Sequential edits to an antibody Fv against a MafI family immunity protein

The surface covered by the binder is mostly helical, with two loops at its edges. A tryptophan and a phenylalanine form its greasy centre, and charged residues of both signs surround them. It belongs to a MafI family immunity protein from *Sphingomonas*, and the binder is an antibody Fv, a heavy and a light variable domain. Every structure and outcome below is computed by a prediction model, not measured, and real binding may differ.

Target sequence: MNDIAHRVRTLGLGFTDRIESWRLGFALEYIDFNELPLAFETLYTYIDEYSEKISSTEFRELNELSQLLNTPLNSVTRGGLTDLISDQD
Starting design, heavy chain then light chain: VH: EVQLVESGGGLVQPGGSLRLSCAASGFTSSDLEDHWVRQAPGKGLEWVASIYKARGSTSYADSVKGRFTISADTSKNTAYLQMNSLRAEDTAVYYCARVGVEIIGGIEEPSVYWGQGTLVTVSS VL: DIQMTQSPSSLSASVGDRVTITCRASQSIRNALAWYQQKPGKAPKLLIYSASSLSSGVPSRFSGSRSGTDFTLTISSLQPEDFATYYCQQEYSLRYTFGQGTKVEIK

A model of the two together, with the target as the first chain:
Amino acid sequence: MNDIAHRVRTLGLGFTDRIESWRLGFALEYIDFNELPLAFETLYTYIDEYSEKISSTEFRELNELSQLLNTPLNSVTRGGLTDLISDQD
Amino acid sequence: EVQLVESGGGLVQPGGSLRLSCAASGFTSSDLEDHWVRQAPGKGLEWVASIYKARGSTSYADSVKGRFTISADTSKNTAYLQMNSLRAEDTAVYYCARVGVEIIGGIEEPSVYWGQGTLVTVSS
Amino acid sequence: DIQMTQSPSSLSASVGDRVTITCRASQSIRNALAWYQQKPGKAPKLLIYSASSLSSGVPSRFSGSRSGTDFTLTISSLQPEDFATYYCQQEYSLRYTFGQGTKVEIK
Repeated sequence: MNDIAHRVRTLGLGFTDRIESWRLGFALEYIDFNELPLAFETLYTYIDEYSEKISSTEFRELNELSQLLNTPLNSVTRGGLTDLISDQD
Repeated sequence: EVQLVESGGGLVQPGGSLRLSCAASGFTSSDLEDHWVRQAPGKGLEWVASIYKARGSTSYADSVKGRFTISADTSKNTAYLQMNSLRAEDTAVYYCARVGVEIIGGIEEPSVYWGQGTLVTVSS
Repeated sequence: DIQMTQSPSSLSASVGDRVTITCRASQSIRNALAWYQQKPGKAPKLLIYSASSLSSGVPSRFSGSRSGTDFTLTISSLQPEDFATYYCQQEYSLRYTFGQGTKVEIK
């Protein structure tokens, strides 16, 4: 659980160049209240709504965390996230 | 009552140093960021520096980078701007601003509070 | 570095007029744009966040929109208390650049 929480926080802080910092702060604050699934759900919703792009590495992390937290990405969010992938790794 | 109070402004010679403080009180919302924004007499707003407290990340306008340092002391609920190597063009009213998040009607939105400003005059 | 080009620098209008102010970002900032109102001798007040979201307590005559890197603040029917200077501010990538400002004056 601490490793997963660290991964969620690390993922979220990686978006400070793409998403308004107050939104990231709001999402990640849930970790401090022991609401890790809600933190992740809030974060991926913001990534889907507000980020222009994600890396394929970030997309894999989102899917792995989704499984680990039993917080499935819905079909609209998953489709939107796939459309954001913009790197060549 | 939510309040931000700047202090530490004044008259200083070119090349001098000054430290501004921004003391916060009465906040019950999330506290995510502190900012310094300046306004030269009769001019527009210019962003100076920011600190994103969760990450400890700082950022600076190009005009002040290397000369100014933003910091925060959470135990005193106070943000600071250390200004070194001051120049005449740094003359301005300096505002601090604090950004947090409030939930209103079940919807999150940013909360931005501003101080009254403190005047810094850099003159021979 | 992201630059915000705001226009016009000033305008004169009458009570009841529709007022439009624009900002252009030098690169994509998605919706990470705020609009502020500042009256003489006062600190700025947040009107719009995330390009089009109305801050709580702000009258509904204010609205914001985005088309690509072009952002617009609209006052649908100008009121006496709206004579002020307006600024856009981008909030992308932990840099918080302001536009140059638009002074709205009584005609």

Numbering is sequential along each chain. In the starting design, the heavy chain covers the target's central helix: L32, V101, I103, E108 and P110 surround W22 and F26, while Y52 and R55 reach towards L13, T16 and S21. The light chain covers the flanks. Its Y49 lies against W22, S50 and A32 sit by E20, residues 91 to 96 follow the loop from T16 to R18, and S28, R30 and R66 reach E52. Each candidate below is compared with the parent, the best design so far, which at first is the starting design.

1. The first candidate carries heavy E109F, in CDR-H3. In the parent, E109 only grazes the target's W22. With heavy E109F, this binder is predicted to bind the target more loosely, and the parent is kept. F109 also meets W22 only marginally. Heavy E33 gains a hydrogen bond to the backbone of W22, while light S93 loses its contact with D17. These changes do not clearly explain the result; possibly the large nonpolar ring finds too little surface to cover.

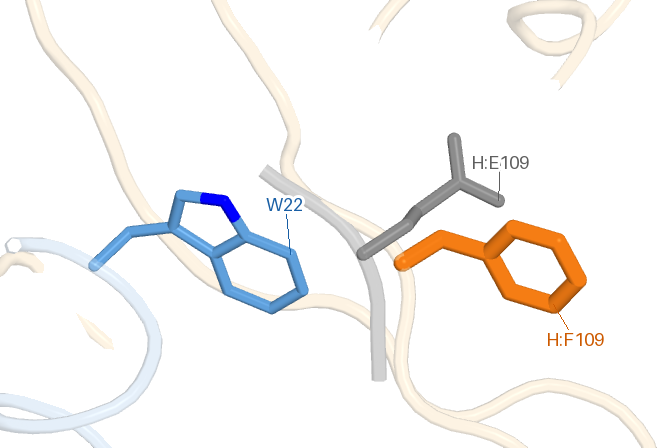
Heavy E109F beside target residue W22, with the old side chain in gray, the new one in orange and the target in blue. These views use one predicted model apiece and draw its polar contacts as dashes; the description keeps to bonds found in a majority of the models.

2. The next candidate carries heavy P110T, one position along in CDR-H3. P110 rests against W22. Our model estimates that P110T greatly diminishes binding, and the edit is dropped. The variant is not placed reliably on the target, so no new contacts can be read. A plausible reason is that threonine, being more polar than proline, is a poorer partner for the tryptophan.

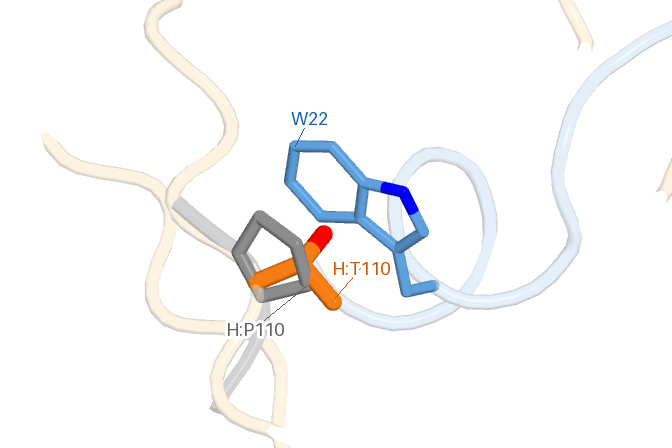
Heavy P110T near target residue W22, with the variant laid onto the earlier design's pose.

3. Light S50L changes CDR-L2, where S50 hydrogen-bonds to the target's E20 and R23. For S50L, predicted binding to the target is much lower, and the parent stands. Again the model offers no dependable placement. Leucine is bulkier than serine and its side chain cannot hydrogen-bond; its size may be the difficulty, but this edit alone cannot separate the two effects.

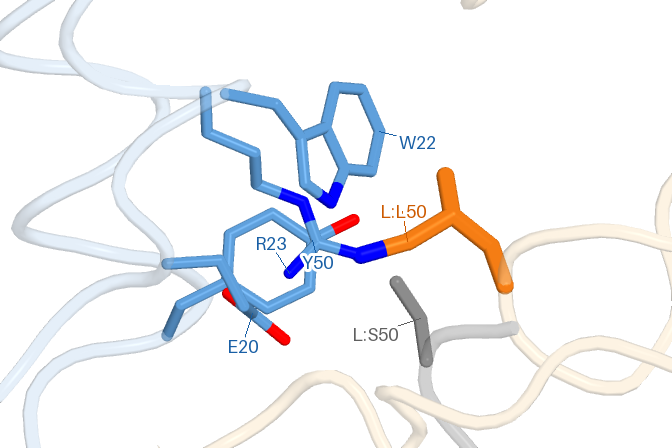
Light S50L and the target residues E20, W22, R23 and Y50.

4. Light S93N lies in CDR-L3. S93 shares a backbone-to-backbone hydrogen bond with T16 and touches D17. Taken alone, the S93N variant is predicted to bind the target about as tightly as the parent, which is retained. N93 keeps the contact with D17, though the hydrogen bond with T16 is no longer seen. Asparagine is also small and polar, which may be why the exchange is tolerated.

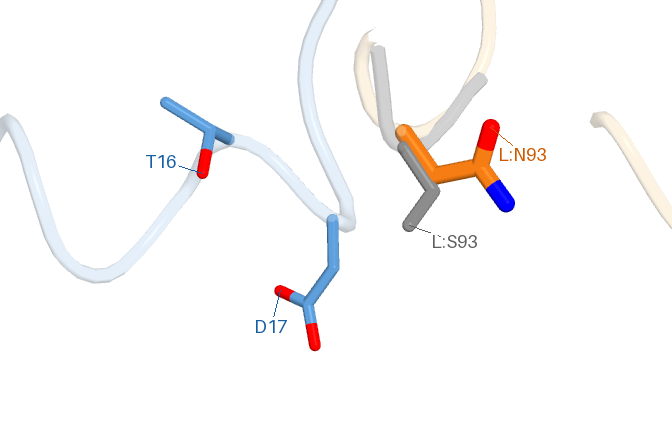
Light S93N and the target residues T16 and D17.

5. Light E91T is also in CDR-L3. E91 places a negative charge close to another, the target's E20. Adding E91T to the binder should make binding tighter, by the model's estimate, and this candidate becomes the parent. T91 now touches E20 and hydrogen-bonds to it. Light N31 gains a contact with Y50, while light Y92 and S93 lose theirs with D17. The likely reason is that a repulsion between like charges gives way to a neutral, polar contact.

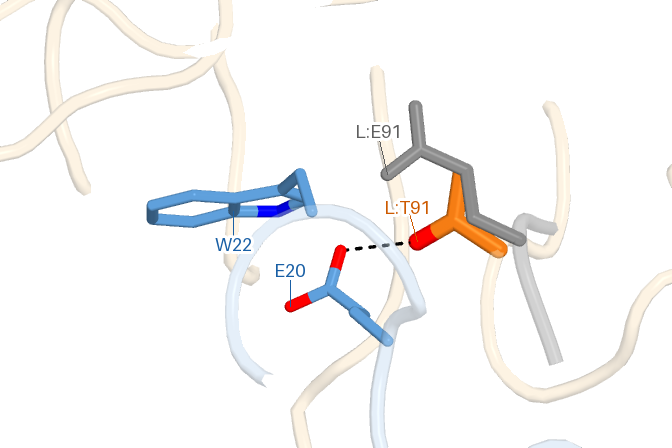
Light E91T and the target residues E20 and W22.

6. Light Y49L alters a framework residue whose ring lies against W22. In our computational screen, Y49L is predicted to weaken binding severely, and the edit is not kept. The variant has no trustworthy pose, so its contacts remain unknown. Leucine is nonpolar but lacks an aromatic ring, and the inference is that W22 is better matched by tyrosine here.

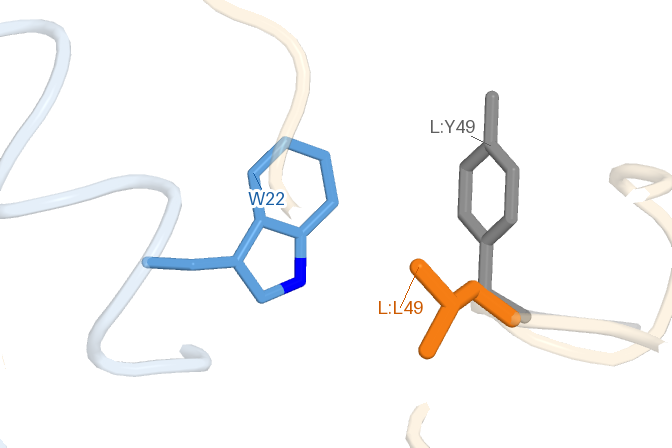
Light Y49L near target residue W22, with the variant laid onto the earlier design's pose.

7. Light S50R returns to CDR-L2, where S50 still hydrogen-bonds to E20 and R23. With S50R, the binder is predicted to bind the target far more loosely, and the parent remains. Its placement is too uncertain to interpret. Arginine is much larger than serine and would bring a positive charge near the target's R23, so size, charge or both may be at fault.

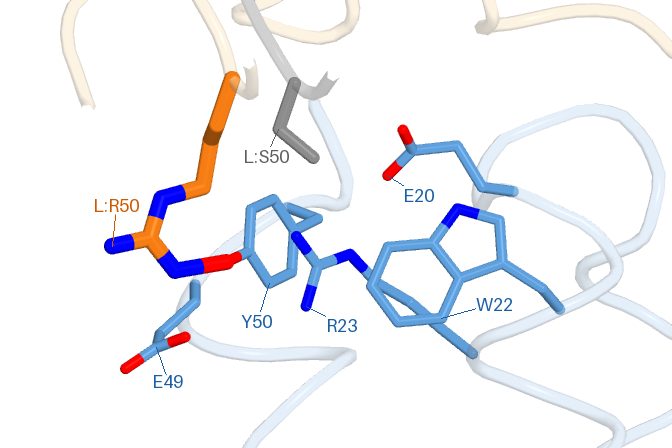
Light S50R and the target residues E20, W22, R23, E49 and Y50.

8. Light S50G removes the side chain at the same position, and with it the means of hydrogen-bonding to E20 and R23. Our model estimates that S50G leaves binding about unchanged, so the parent is kept. G50 retains only a slight contact with E20. This suggests that the serine's hydrogen bonds add little to predicted binding, and that a very small residue is acceptable here.

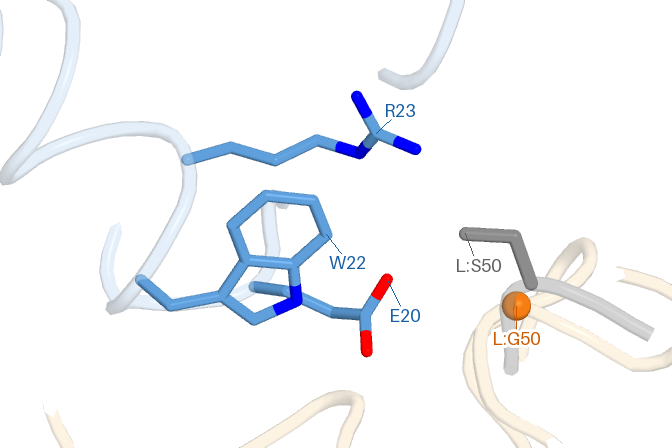
Light S50G and the target residues E20, W22 and R23.

9. Light S50H puts an aromatic, polar side chain in place of the same serine and its bonds to E20 and R23. For S50H, predicted binding is much lower, and the edit is discarded. H50 sits against the target's Y50, and light R30 gains a hydrogen bond to that residue's backbone. Light N31 loses its contact with Y50, and light Y92 its contact with R18. The new contacts do not compensate; as with leucine and arginine, bulk is the probable common problem.

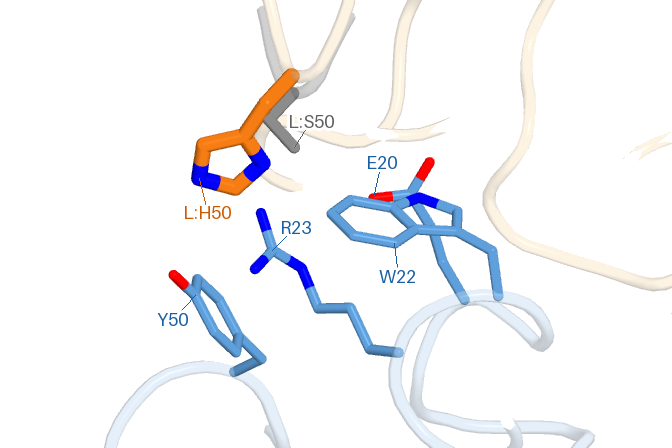
Light S50H and the target residues E20, W22, R23 and Y50.

10. Heavy R55L is in CDR-H2. R55 touches L13 and hydrogen-bonds to its backbone. Taken alone, the R55L variant is predicted to bind the target more tightly than the parent, and it becomes the new parent. L55 meets L13, S21 and L24. Heavy E33 gains a hydrogen bond to the backbone of W22, heavy A54 a contact with G25, and light Y92 a hydrogen bond to the backbone of D17. Heavy Y52 loses L13 and T16, and light S28 its hydrogen bond to E52. A nonpolar side chain probably suits the two leucines better than a charged one.

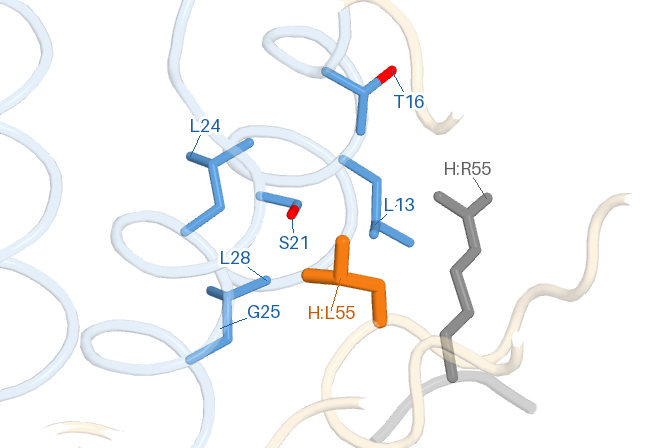
Heavy R55L and the target residues L13, T16, S21, L24, G25 and L28, with the old binder laid onto the new pose.

11. Light Y92R is in CDR-L3, where Y92 touches D17 and hydrogen-bonds to its backbone. Adding Y92R to the binder should make binding weaker, according to the model, and the parent is unchanged. R92 instead touches R18 and forms a salt bridge with E52. The salt bridge evidently does not make up for what is lost, perhaps the contacts with D17.

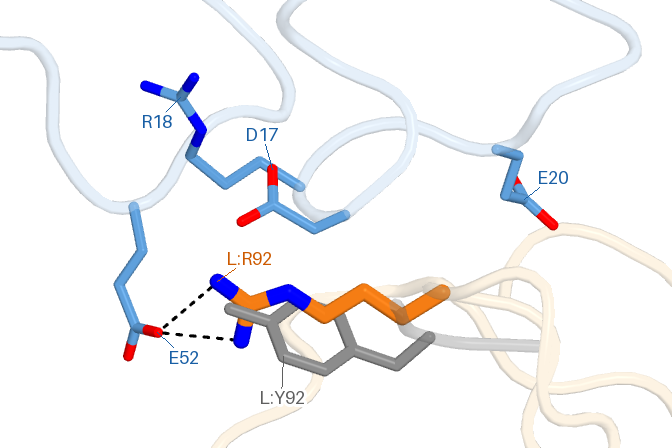
Light Y92R and the target residues D17, R18, E20 and E52, with the old binder laid onto the new pose.

12. The next candidate combines heavy A54I, in CDR-H2, with light Y92R. A54 touches G25, and Y92 again holds D17. In our computational screen, the pair is predicted to strengthen binding, and the double variant becomes the parent. I54 reaches G25, L28 and E29, and its backbone hydrogen-bonds to R9. R92 keeps the salt bridge with E52, touches R18, and this time also touches D17 and hydrogen-bonds to its backbone. Heavy S30 loses its hydrogen bond to E29. Since Y92R alone is predicted to be worse, the gain depends on A54I being present, but A54I is not tested by itself. Isoleucine's larger nonpolar surface may contribute.

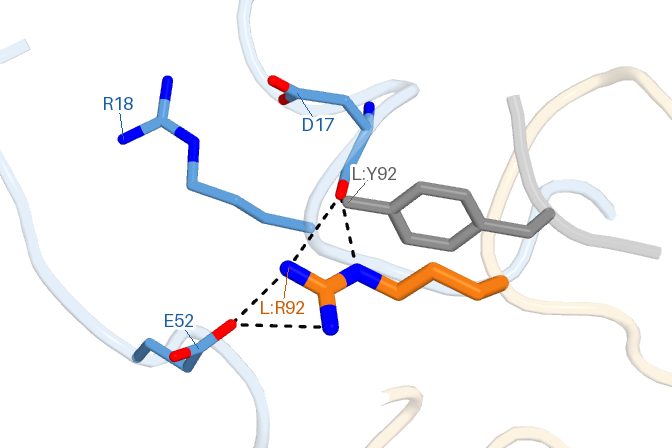
Light Y92R, from the candidate that also carries heavy A54I, and the target residues D17, R18 and E52.

13. This candidate combines heavy V101M, in CDR-H3, with light T91N, in CDR-L3. V101 lies against W22 and F26, and T91 hydrogen-bonds to E20. With both edits, the binder is predicted to bind the target more loosely, and the parent is kept. M101 meets the same two aromatic residues, whereas N91 only brushes E20 and W22. Heavy S30 regains its bond to E29, and heavy L32 and E33 gain contacts with F26 and W22; heavy I103 loses F26, heavy E108 loses W22, and light R92 loses R18. The lost hydrogen bond to E20 may matter, but the two edits cannot be separated.

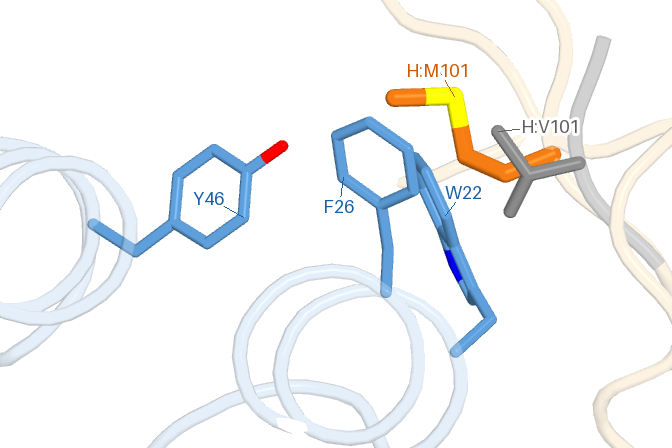
Heavy V101M, from the candidate that also carries light T91N, and the target residues W22, F26 and Y46.

14. Heavy E108P is in CDR-H3. E108 touches W22, F26 and Y46, and hydrogen-bonds to Y46. Our model estimates that E108P greatly diminishes binding, and the parent stands. P108 touches only F26. Heavy Y52 gains L13 and T16, and heavy I54 gains L13 but loses G25 and L28; heavy E33 loses its bond to the backbone of W22. Proline's side chain cannot hydrogen-bond, so the loss of the link to Y46 is a likely part of the cause.

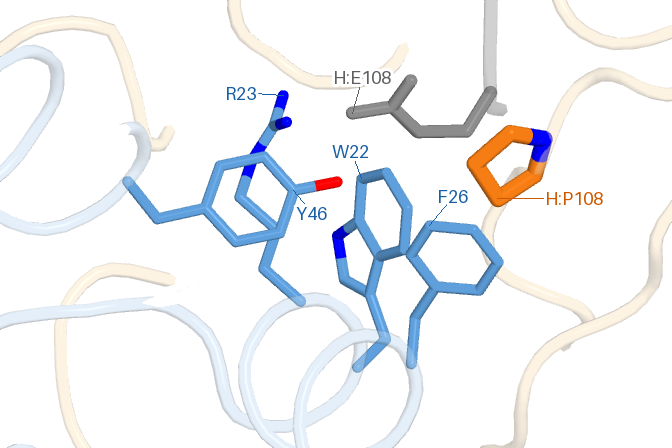
Heavy E108P and the target residues W22, R23, F26 and Y46.

15. Heavy I103V trims a CDR-H3 side chain that lies against F26. For I103V, predicted binding holds about steady, and the parent is retained. V103 still touches F26. Both residues are nonpolar and similar in size, which probably explains the small effect.

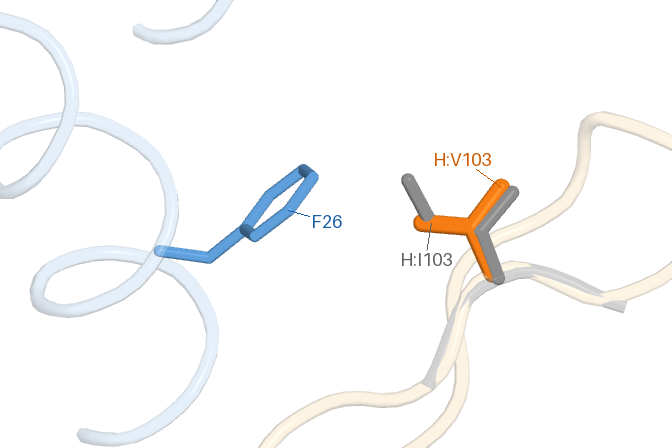
Heavy I103V and target residue F26.

16. Heavy L55V shortens the CDR-H2 leucine that meets L13, S21 and L24. Taken alone, the L55V variant is predicted to bind the target far less tightly than the parent, and it is set aside. V55 touches only L13. Heavy Y52 gains hydrogen bonds to the backbones of S21 and G25, but heavy E33 loses its bond to the backbone of W22, and heavy I54 its contacts with L28 and E29. Valine is probably too short to cover the same nonpolar surface.

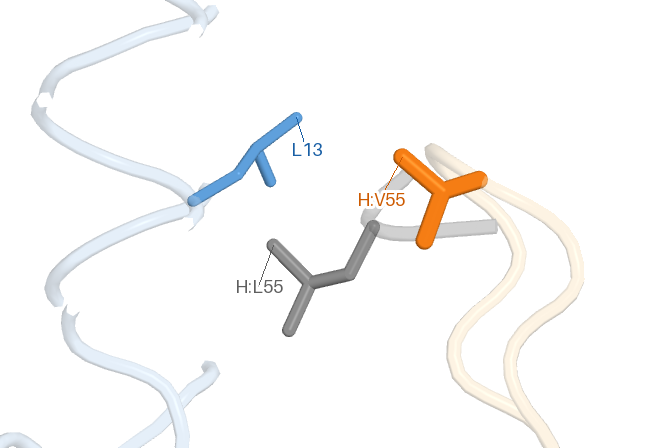
Heavy L55V and target residue L13, with the old binder laid onto the new pose.

17. Light S93T is in CDR-L3, where S93 now makes only a faint contact with T16. Adding S93T to the binder should make binding no different, the model suggests, and the parent remains. T93 touches T16 just as faintly. With so little contact before or after, a small change between similar polar residues has little to act on.

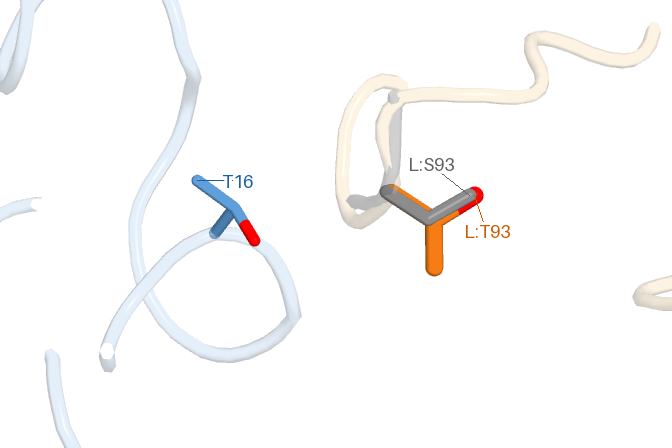
Light S93T and target residue T16.

The best design overall is therefore the parent set by the twelfth candidate. It differs from the starting design by heavy A54I and R55L and light E91T and Y92R, and is predicted to bind far more tightly than that design.

Final design, heavy chain then light chain: VH: EVQLVESGGGLVQPGGSLRLSCAASGFTSSDLEDHWVRQAPGKGLEWVASIYKILGSTSYADSVKGRFTISADTSKNTAYLQMNSLRAEDTAVYYCARVGVEIIGGIEEPSVYWGQGTLVTVSS VL: DIQMTQSPSSLSASVGDRVTITCRASQSIRNALAWYQQKPGKAPKLLIYSASSLSSGVPSRFSGSRSGTDFTLTISSLQPEDFATYYCQQTRSLRYTFGQGTKVEIK

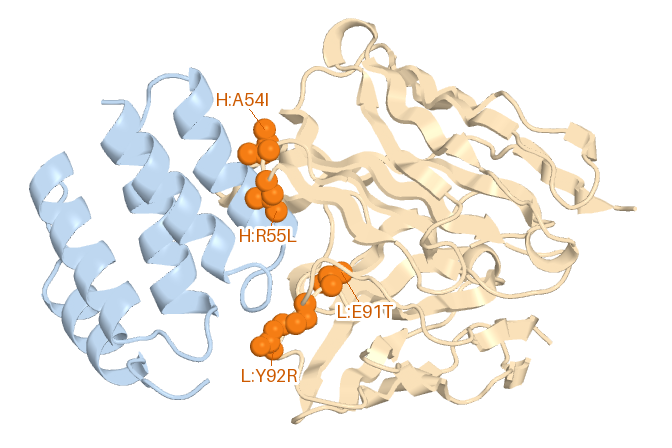
The whole final complex, with the target in pale blue, the binder in pale orange and the side chains that differ from the start as orange spheres.

What this target wants from a binder, as far as the predictions show, is a nonpolar and aromatic centre with matched polar contacts around it. Around W22 and F26, they favor keeping proline at heavy 110 and tyrosine at light 49, and a branched nonpolar residue, isoleucine or valine, at heavy 103. Heavy 108 favors glutamate, which also bonds to Y46; proline there is strongly disfavored. Heavy 55 favors leucine, long enough to cover L13, S21 and L24, over arginine or the shorter valine. Heavy 54 may favor isoleucine, though it is seen only together with light Y92R.

On the light chain, position 50 favors serine or glycine, and every larger residue tried there is heavily penalized. Position 91, facing the acidic E20, favors threonine over glutamate; asparagine is doubtful, being tested only alongside heavy V101M. Arginine at position 92 is favored only in combination with heavy A54I, when it holds both D17 and E52. Position 93 tolerates small polar residues and offers little to gain. The predictions advise against negative charge beside E20, bulk at light 50, and phenylalanine at heavy 109.